A helical minibinder against a DUF222 domain-containing protein

The target was a DUF222 domain-containing protein from Chloroflexota, possibly just one domain of it.

Target sequence: MDTTPTIPPQLEDAVRAEAKAHGFDETATRWLTLLLQDDPTLPAPTAGAMVARVCQLPIGVDLAALDVTLQHLRGRNPAELTTSERRVTAMLLKDLVSQAHALLAAIT

The site was largely helical. It combined nonpolar residues such as Trp31, Leu34, Leu35, Met50 and Val54 with the charged Asp25, Arg30, Asp38 and Arg53. A 72-residue binder lay against it, making contact through its first and second helices.

Starting binder: SEIEEMLEVARRAYRVNVRDPSRASAEFEALAISLLRLIYRVVYRGEDFSDEVREKARALISRLRSIMRRIQ

Predicted starting complex, target first:
């Protein structure tokens, strides 16, 4: 049964690669496609990690999220973060730890 | 936190689309994708969670929740 959503030809390779890597269903694949169509400058691996995180599917370590987290923290004193900044940073770190844990479980 | 709420709402919207695709509208999906874009800007690009972004997030969350209540 081939229920693959319509994917613009210029996005097909990227969308299919991300869908395969994350095990996306039809809905997640469609959401990835729509996200990439809406913003052509969005890197496909970043979009894929975002959709996977929303769908709570097992994924590998999201290097784009890690990079953003590290850049946000670079040169900052943790004691000087606002409450909002601290929550965002903690959420990103918890997500990264969770992804690493899920990947480890998947390969054992 | 407001970002955790954004993620929770996006996850619920995804689940609605999976569970009952015939009830998901193009408007509903567009709102969900708009919420994902805000998550991208704040979480992945590290943009400040400004009052403007916060207002947009609240509006999207409210609209999505309203639609989800109607189609349950």
């Amino acid at each position: 049964m081939d229920t693959t959503p319509t994917i613009p030809p210029q996005l097909e390779d990227a969308v299919r690669a991300e869908a395969k890597a994350h095990g996306f269903d039809e809905t997640a694949t469609r959401w990835l496609t729509l996200l990439l169509q809406d913003d052509p400058t969005l890197p496909a691996p970043t979009a894929g990690a975002m959709v996977a995180r929303v769908c709570q599917l097992p994924i590998g370590v999201d290097l784009a999220a890690l990079d953003v987290t590290l850049q946000h923290l670079r040169g900052r004193n943790p004691a000087e973060l606002t409450t909002s900044e601290r929550r965002v940073t903690a959420m990103l770190l918890k997500d990264l730890v969770s992804q690493a844990h899920a990947l480890l479980a998947a390969i054992t | 936190s407001e970002i955790e709420e954004m993620l929770e709402v996006a996850r619920r919207a995804y689940r609605v689309n999976v569970r009952d695709p015939s009830r998901a509208s193009a408007e509903f999906e567009a709102l969900a994708i708009s919420l994902l874009r805000l998550i991208y800007r704040v979480v992945y690009r590290g943009e400040d969670f400004s009052d403007e972004v916060r207002e947009k997030a609240r509006a999207l969350i409210s609209r999505l929740r309203s639609i989800m209540r109607r189609i349950q």

All structures and effects on binding described here were computed, and none was measured.

The first mutant had serine in place of Arg11, a first-helix residue that touched the target's Val54 and Gln56 and hydrogen-bonded to its Arg53 backbone. Binding was predicted to improve over the starting design, and the replacement was kept. Ser11 bonded to the target's Val54 backbone instead, suggesting that a short polar side chain suited this close approach.

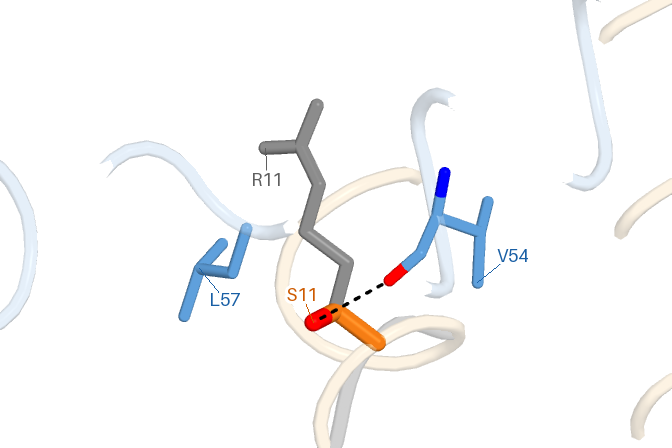
Serine (orange) in place of Arg11 (gray), with the target's Val54 and Leu57 (blue). Throughout, dashed lines are the polar contacts of just the one model drawn; some don't hold up in repeat predictions, and the text doesn't count them.

Next came phenylalanine in place of Leu7, which touched the target's Arg53, and leucine in place of Tyr14, which bonded to its Asp25 and lay against Thr27, Ala28, Trp31 and Cys55. The modelled complex appeared far less stable than the best design so far. No reliable pose emerged. Losing the well-connected tyrosine was a plausible cause, though the replacements were not tested separately.

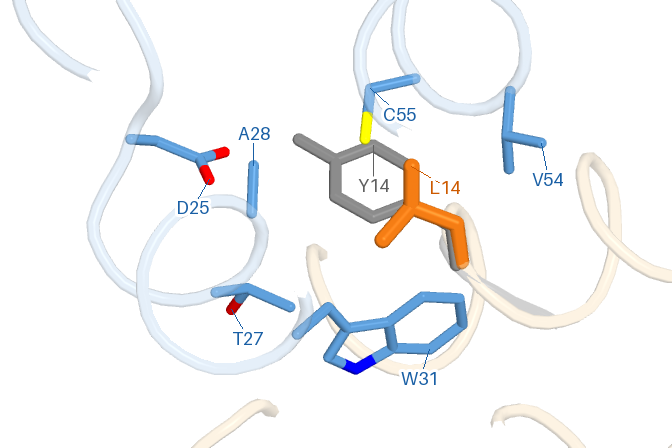
Leucine in place of Tyr14, overlaid on the earlier pose near the target's Asp25, Thr27 and Trp31.

Arginine in place of Val18, which rested on the target's Thr27, gave a better predicted binder and was carried forward. Arg18 kept that contact. Its charge may have complemented the target's nearby Asp25, although no salt bridge appeared.

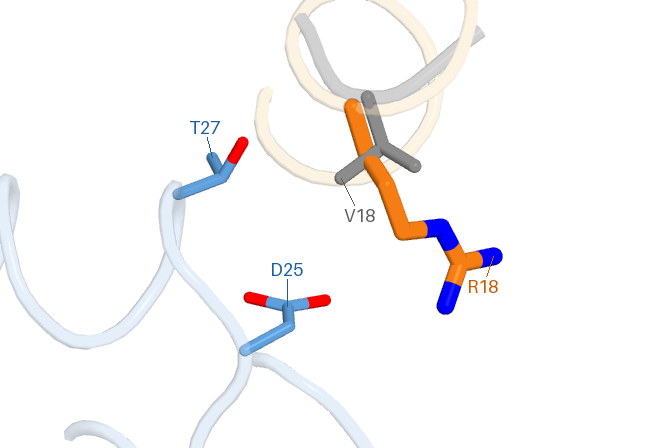
Arginine in place of Val18, with the target's Asp25 and Thr27.

Serine was tried in place of Glu8, which had no consistent contact with the target. Predicted binding held steady, and the replacement was not kept. Ser8 also stayed clear of the target.

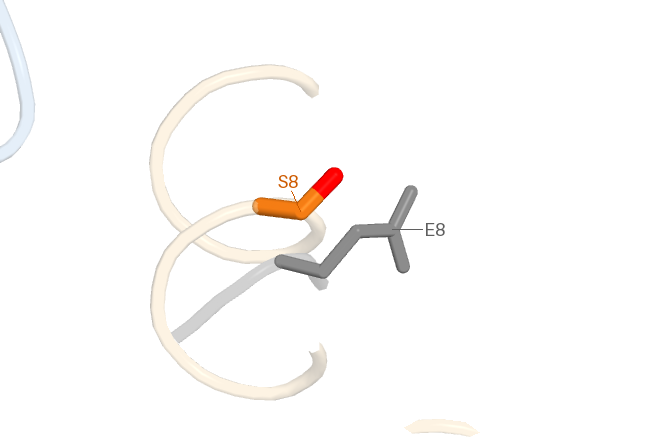
Serine in place of Glu8, with no target residue close enough to draw.

Phenylalanine went in place of Tyr44, a second-helix residue that lay against the target's Thr46 and Met50 and made a backbone hydrogen bond with His72. The modelled complex appeared less stable than the best design so far. Phe44 touched the same residues, but the bond disappeared, as did binder Val43's contact with target Met91. Removing the hydroxyl may have altered how this region settled.

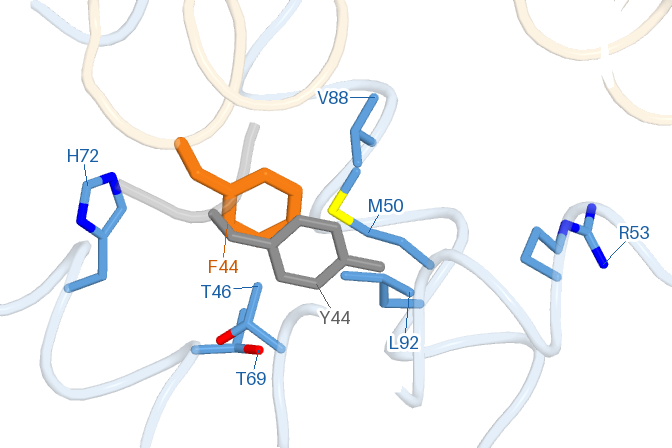
Phenylalanine in place of Tyr44, with target residues including Thr46, Met50 and His72.

Arginine in place of Ala32, which sat against the target's Trp31, made a far worse predicted binder. It could not be placed with confidence, probably because a long, charged side chain had no room against the indole ring.

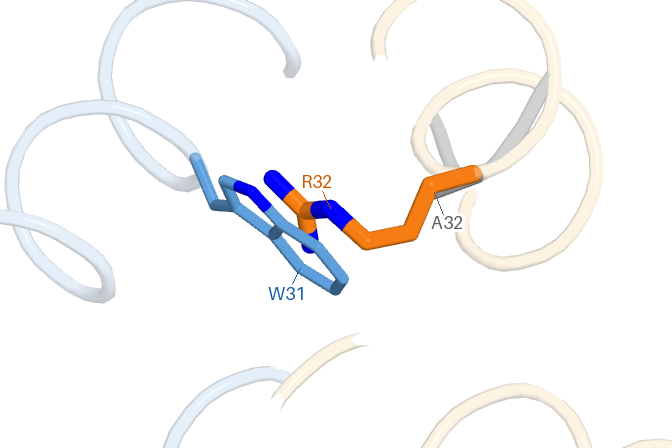
Arginine in place of Ala32, overlaid on the earlier pose beside the target's Trp31.

With isoleucine in place of Arg15, which by then only grazed the target's Gln56, predicted binding stayed level, and arginine was retained. Ile15 found no lasting partner, so the position seemed peripheral.

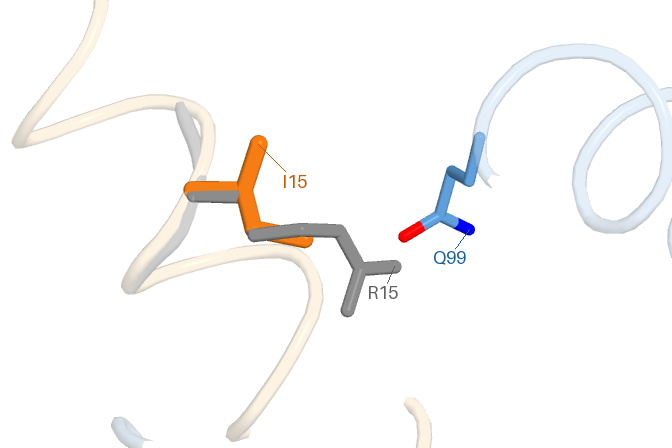
Isoleucine in place of Arg15, with the target's Gln99.

Another mutant paired phenylalanine in place of Tyr14, the partner of the target's Asp25, with isoleucine in place of Leu36, which touched its Trp31, Leu35 and Val54. The modelled complex appeared less stable than the best design so far. Phe14 kept most of the ring's packing but lost the bond to Asp25, while Ile36 kept its neighbours and added the target's Met50. The missing hydroxyl was a likely cost, though isoleucine's poorer fit to a helix could also have mattered.

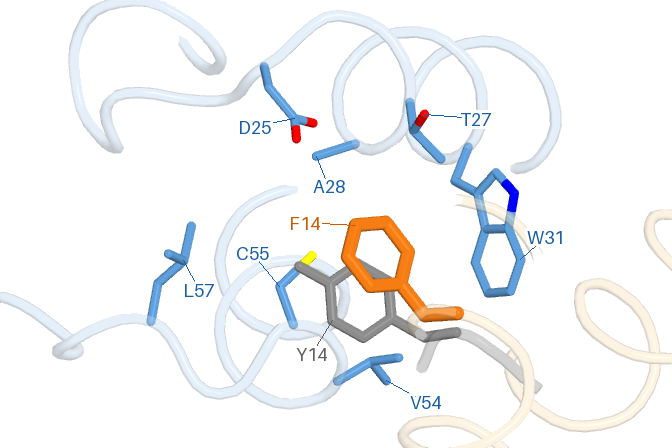
Phenylalanine in place of Tyr14, with target residues including Asp25, Thr27 and Trp31.

Phenylalanine in place of Tyr40 was combined with histidine in place of Tyr44. Both tyrosines lay against the target's Thr46 and Met50, and Tyr40 also reached Leu42. The result was a far worse predicted binder. Phe40 preserved its contacts, whereas His44 lost Met50 and His72 and only brushed Thr46. That pointed toward the smaller, more polar histidine, without clearing the other replacement.

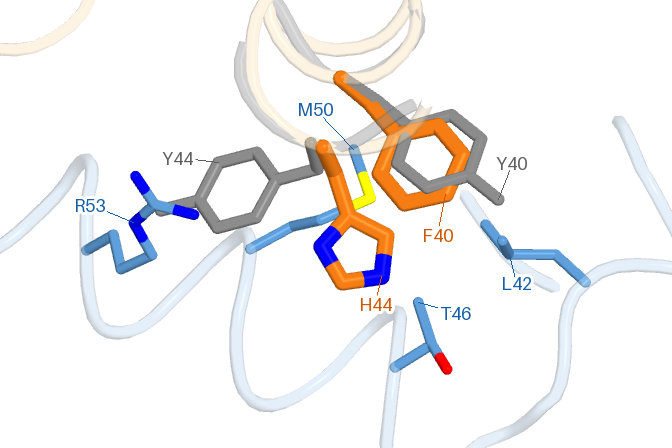
Histidine in place of Tyr44 and phenylalanine in place of Tyr40, with the target's Leu42, Thr46, Met50 and Arg53.

Lysine was put in place of Ala10, a first-helix neighbour of the target's Val54. Predicted binding deteriorated sharply versus the best design so far. No dependable pose remained, perhaps because a charge was being forced into nonpolar surroundings.

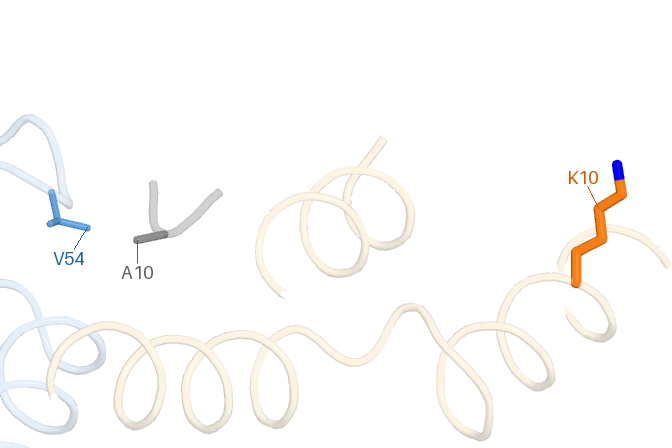
Lysine in place of Ala10, overlaid on the earlier pose beside the target's Val54.

Carrying alanine in place of Val43, which touched the target's Met91 and Leu92, the modelled complex appeared as stable as the best design so far, and valine stayed. Ala43 touched the target's Val88 instead, implying that the original contacts contributed little.

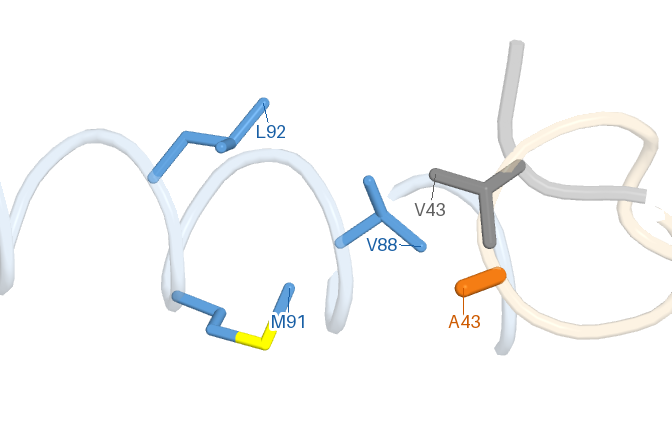
Alanine in place of Val43, with the target's Val88, Met91 and Leu92.

The next mutant had tyrosine in place of Leu7, then touching the target's Met91, and lysine in place of Arg37, which formed a salt bridge with its Asp38. It was a better predicted binder, and both replacements were kept. Tyr7 added the target's Arg53 and Val54, and Lys37 preserved the bridge. Binder Tyr44 also gained a hydrogen bond to target Asp62. The broader packing may have helped, but neither replacement was isolated.

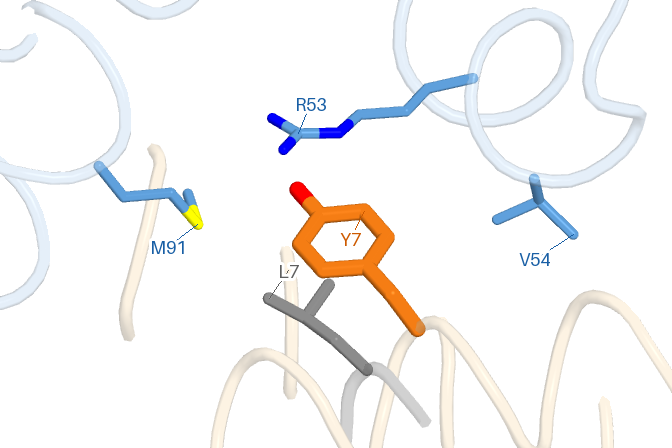
Tyrosine in place of Leu7, with the target's Arg53, Val54 and Met91.

With tyrosine in place of Ala10, against the target's Val54, predicted binding fell far below the best design so far. No credible pose was found. A rigid ring with a polar tip probably did not fit the space beside the target's Trp31 and Val54.

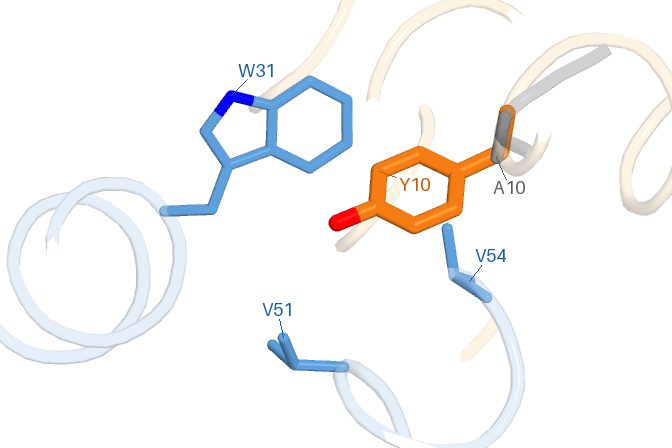
Tyrosine in place of Ala10, overlaid on the earlier pose with the target's Trp31, Val51 and Val54.

Tryptophan in place of Arg15, at the fringe of the target's Gln56, came with threonine in place of Leu36, which touched its Trp31, Leu35 and Val54. The modelled complex appeared far less stable than the best design so far. The binder shifted, Trp15 met the target's Leu57, and Thr36 retained only Leu35. A small polar residue probably filled this hydrophobic patch poorly, though the bulky tryptophan may have contributed.

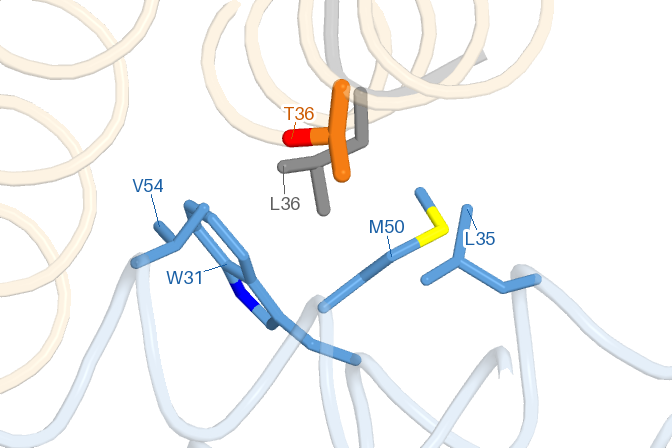
Threonine in place of Leu36, with the target's Trp31, Leu35, Met50 and Val54.

Leucine in place of Ala10, beside the target's Val54, was paired with lysine in place of Arg23, a loop residue with no regular target contact. This gave a better predicted binder, and both were carried forward. Leu10 still touched Val54, and Lys23 stayed out of the interface. Binder Tyr14 now reached Val54 too, Leu36 traded the target's Trp31 for Met50, and Tyr44 lost its bond to Asp62. Leucine was the likelier contributor, apparently adding nonpolar bulk without lysine's charge or tyrosine's rigid ring.

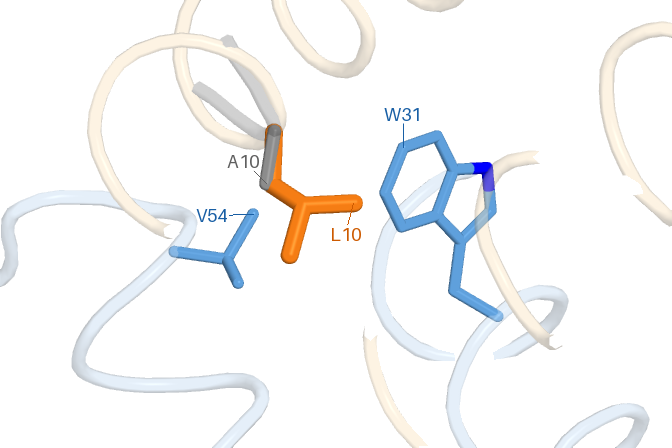
Leucine in place of Ala10, with the target's Trp31 and Val54.

Leucine was then tried in place of Ile33, which touched the target's Trp31, Leu34, Leu35 and Asp38. Predicted binding deteriorated versus the best design so far. The pose moved and Leu33 lost Trp31, suggesting that isoleucine's branch near the backbone helped it meet that ring.

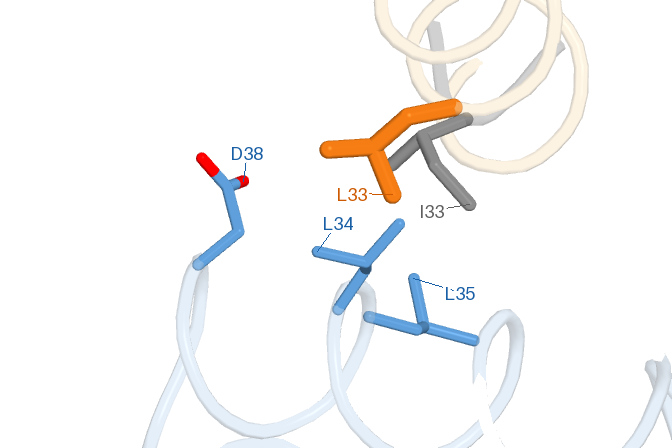
Leucine in place of Ile33, with the target's Leu34, Leu35 and Asp38.

Carrying aspartate in place of Ser34, which had no stable target contact, the modelled complex appeared as stable as the best design so far, and serine stayed. Asp34 brought a negative charge near the target's Asp38, with no evident penalty.

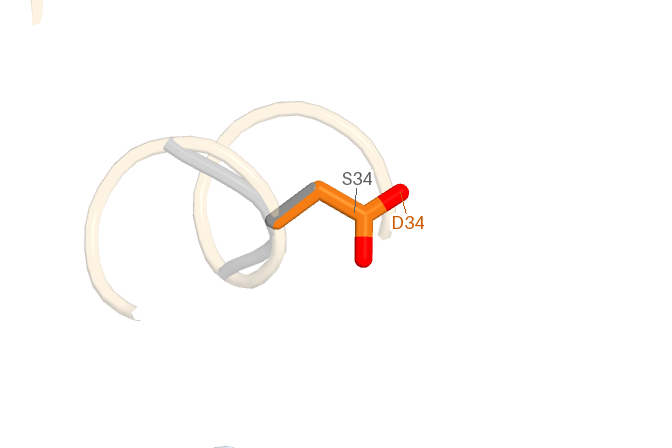
Aspartate in place of Ser34, with no target residue close enough to draw.

The best design overall carried Tyr7, Leu10, Ser11, Arg18, Lys23 and Lys37. Its interface was modelled with confidence, and it was predicted to bind far better than the starting design.

Final binder: SEIEEMYEVLSRAYRVNRRDPSKASAEFEALAISLLKLIYRVVYRGEDFSDEVREKARALISRLRSIMRRIQ

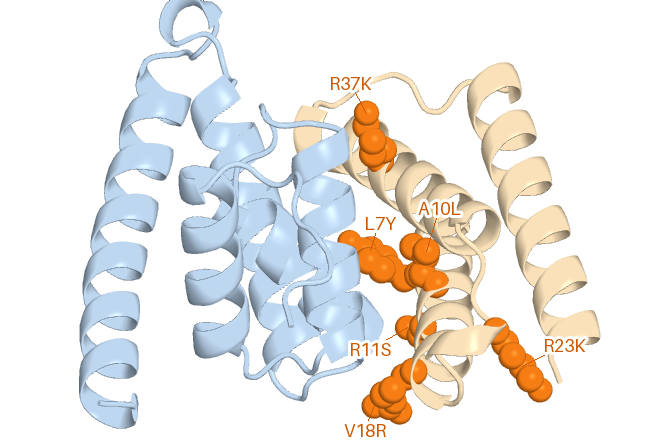
The final complex, with the target pale blue, the binder pale orange and side chains that differ from the start as orange spheres.

The predictions favored a closely fitted nonpolar core around the target's Trp31, Leu35, Met50 and Val54, with polar partners at its edges. On the binder's first helix, that meant tyrosine at 14 reaching the target's Asp25, serine at 11 bonding to its Val54 backbone, and arginine at 18 over its Thr27. Leucine at 10 and tyrosine at 7, both against Val54, were favored as parts of paired replacements. On the second helix, the favored design held a small alanine at 32 and isoleucine at 33 against the target's Trp31, leucine at 36, a positive charge at 37 for its Asp38, and tyrosines at 40 and 44 over its Thr46 and Met50. Binder positions 8, 15, 34 and 43 tolerated the single replacements tried. The predictions argued against lysine or tyrosine at 10, arginine at 32, leucine at 33 and giving up Tyr44, and, less directly, against replacing Tyr14 or Leu36.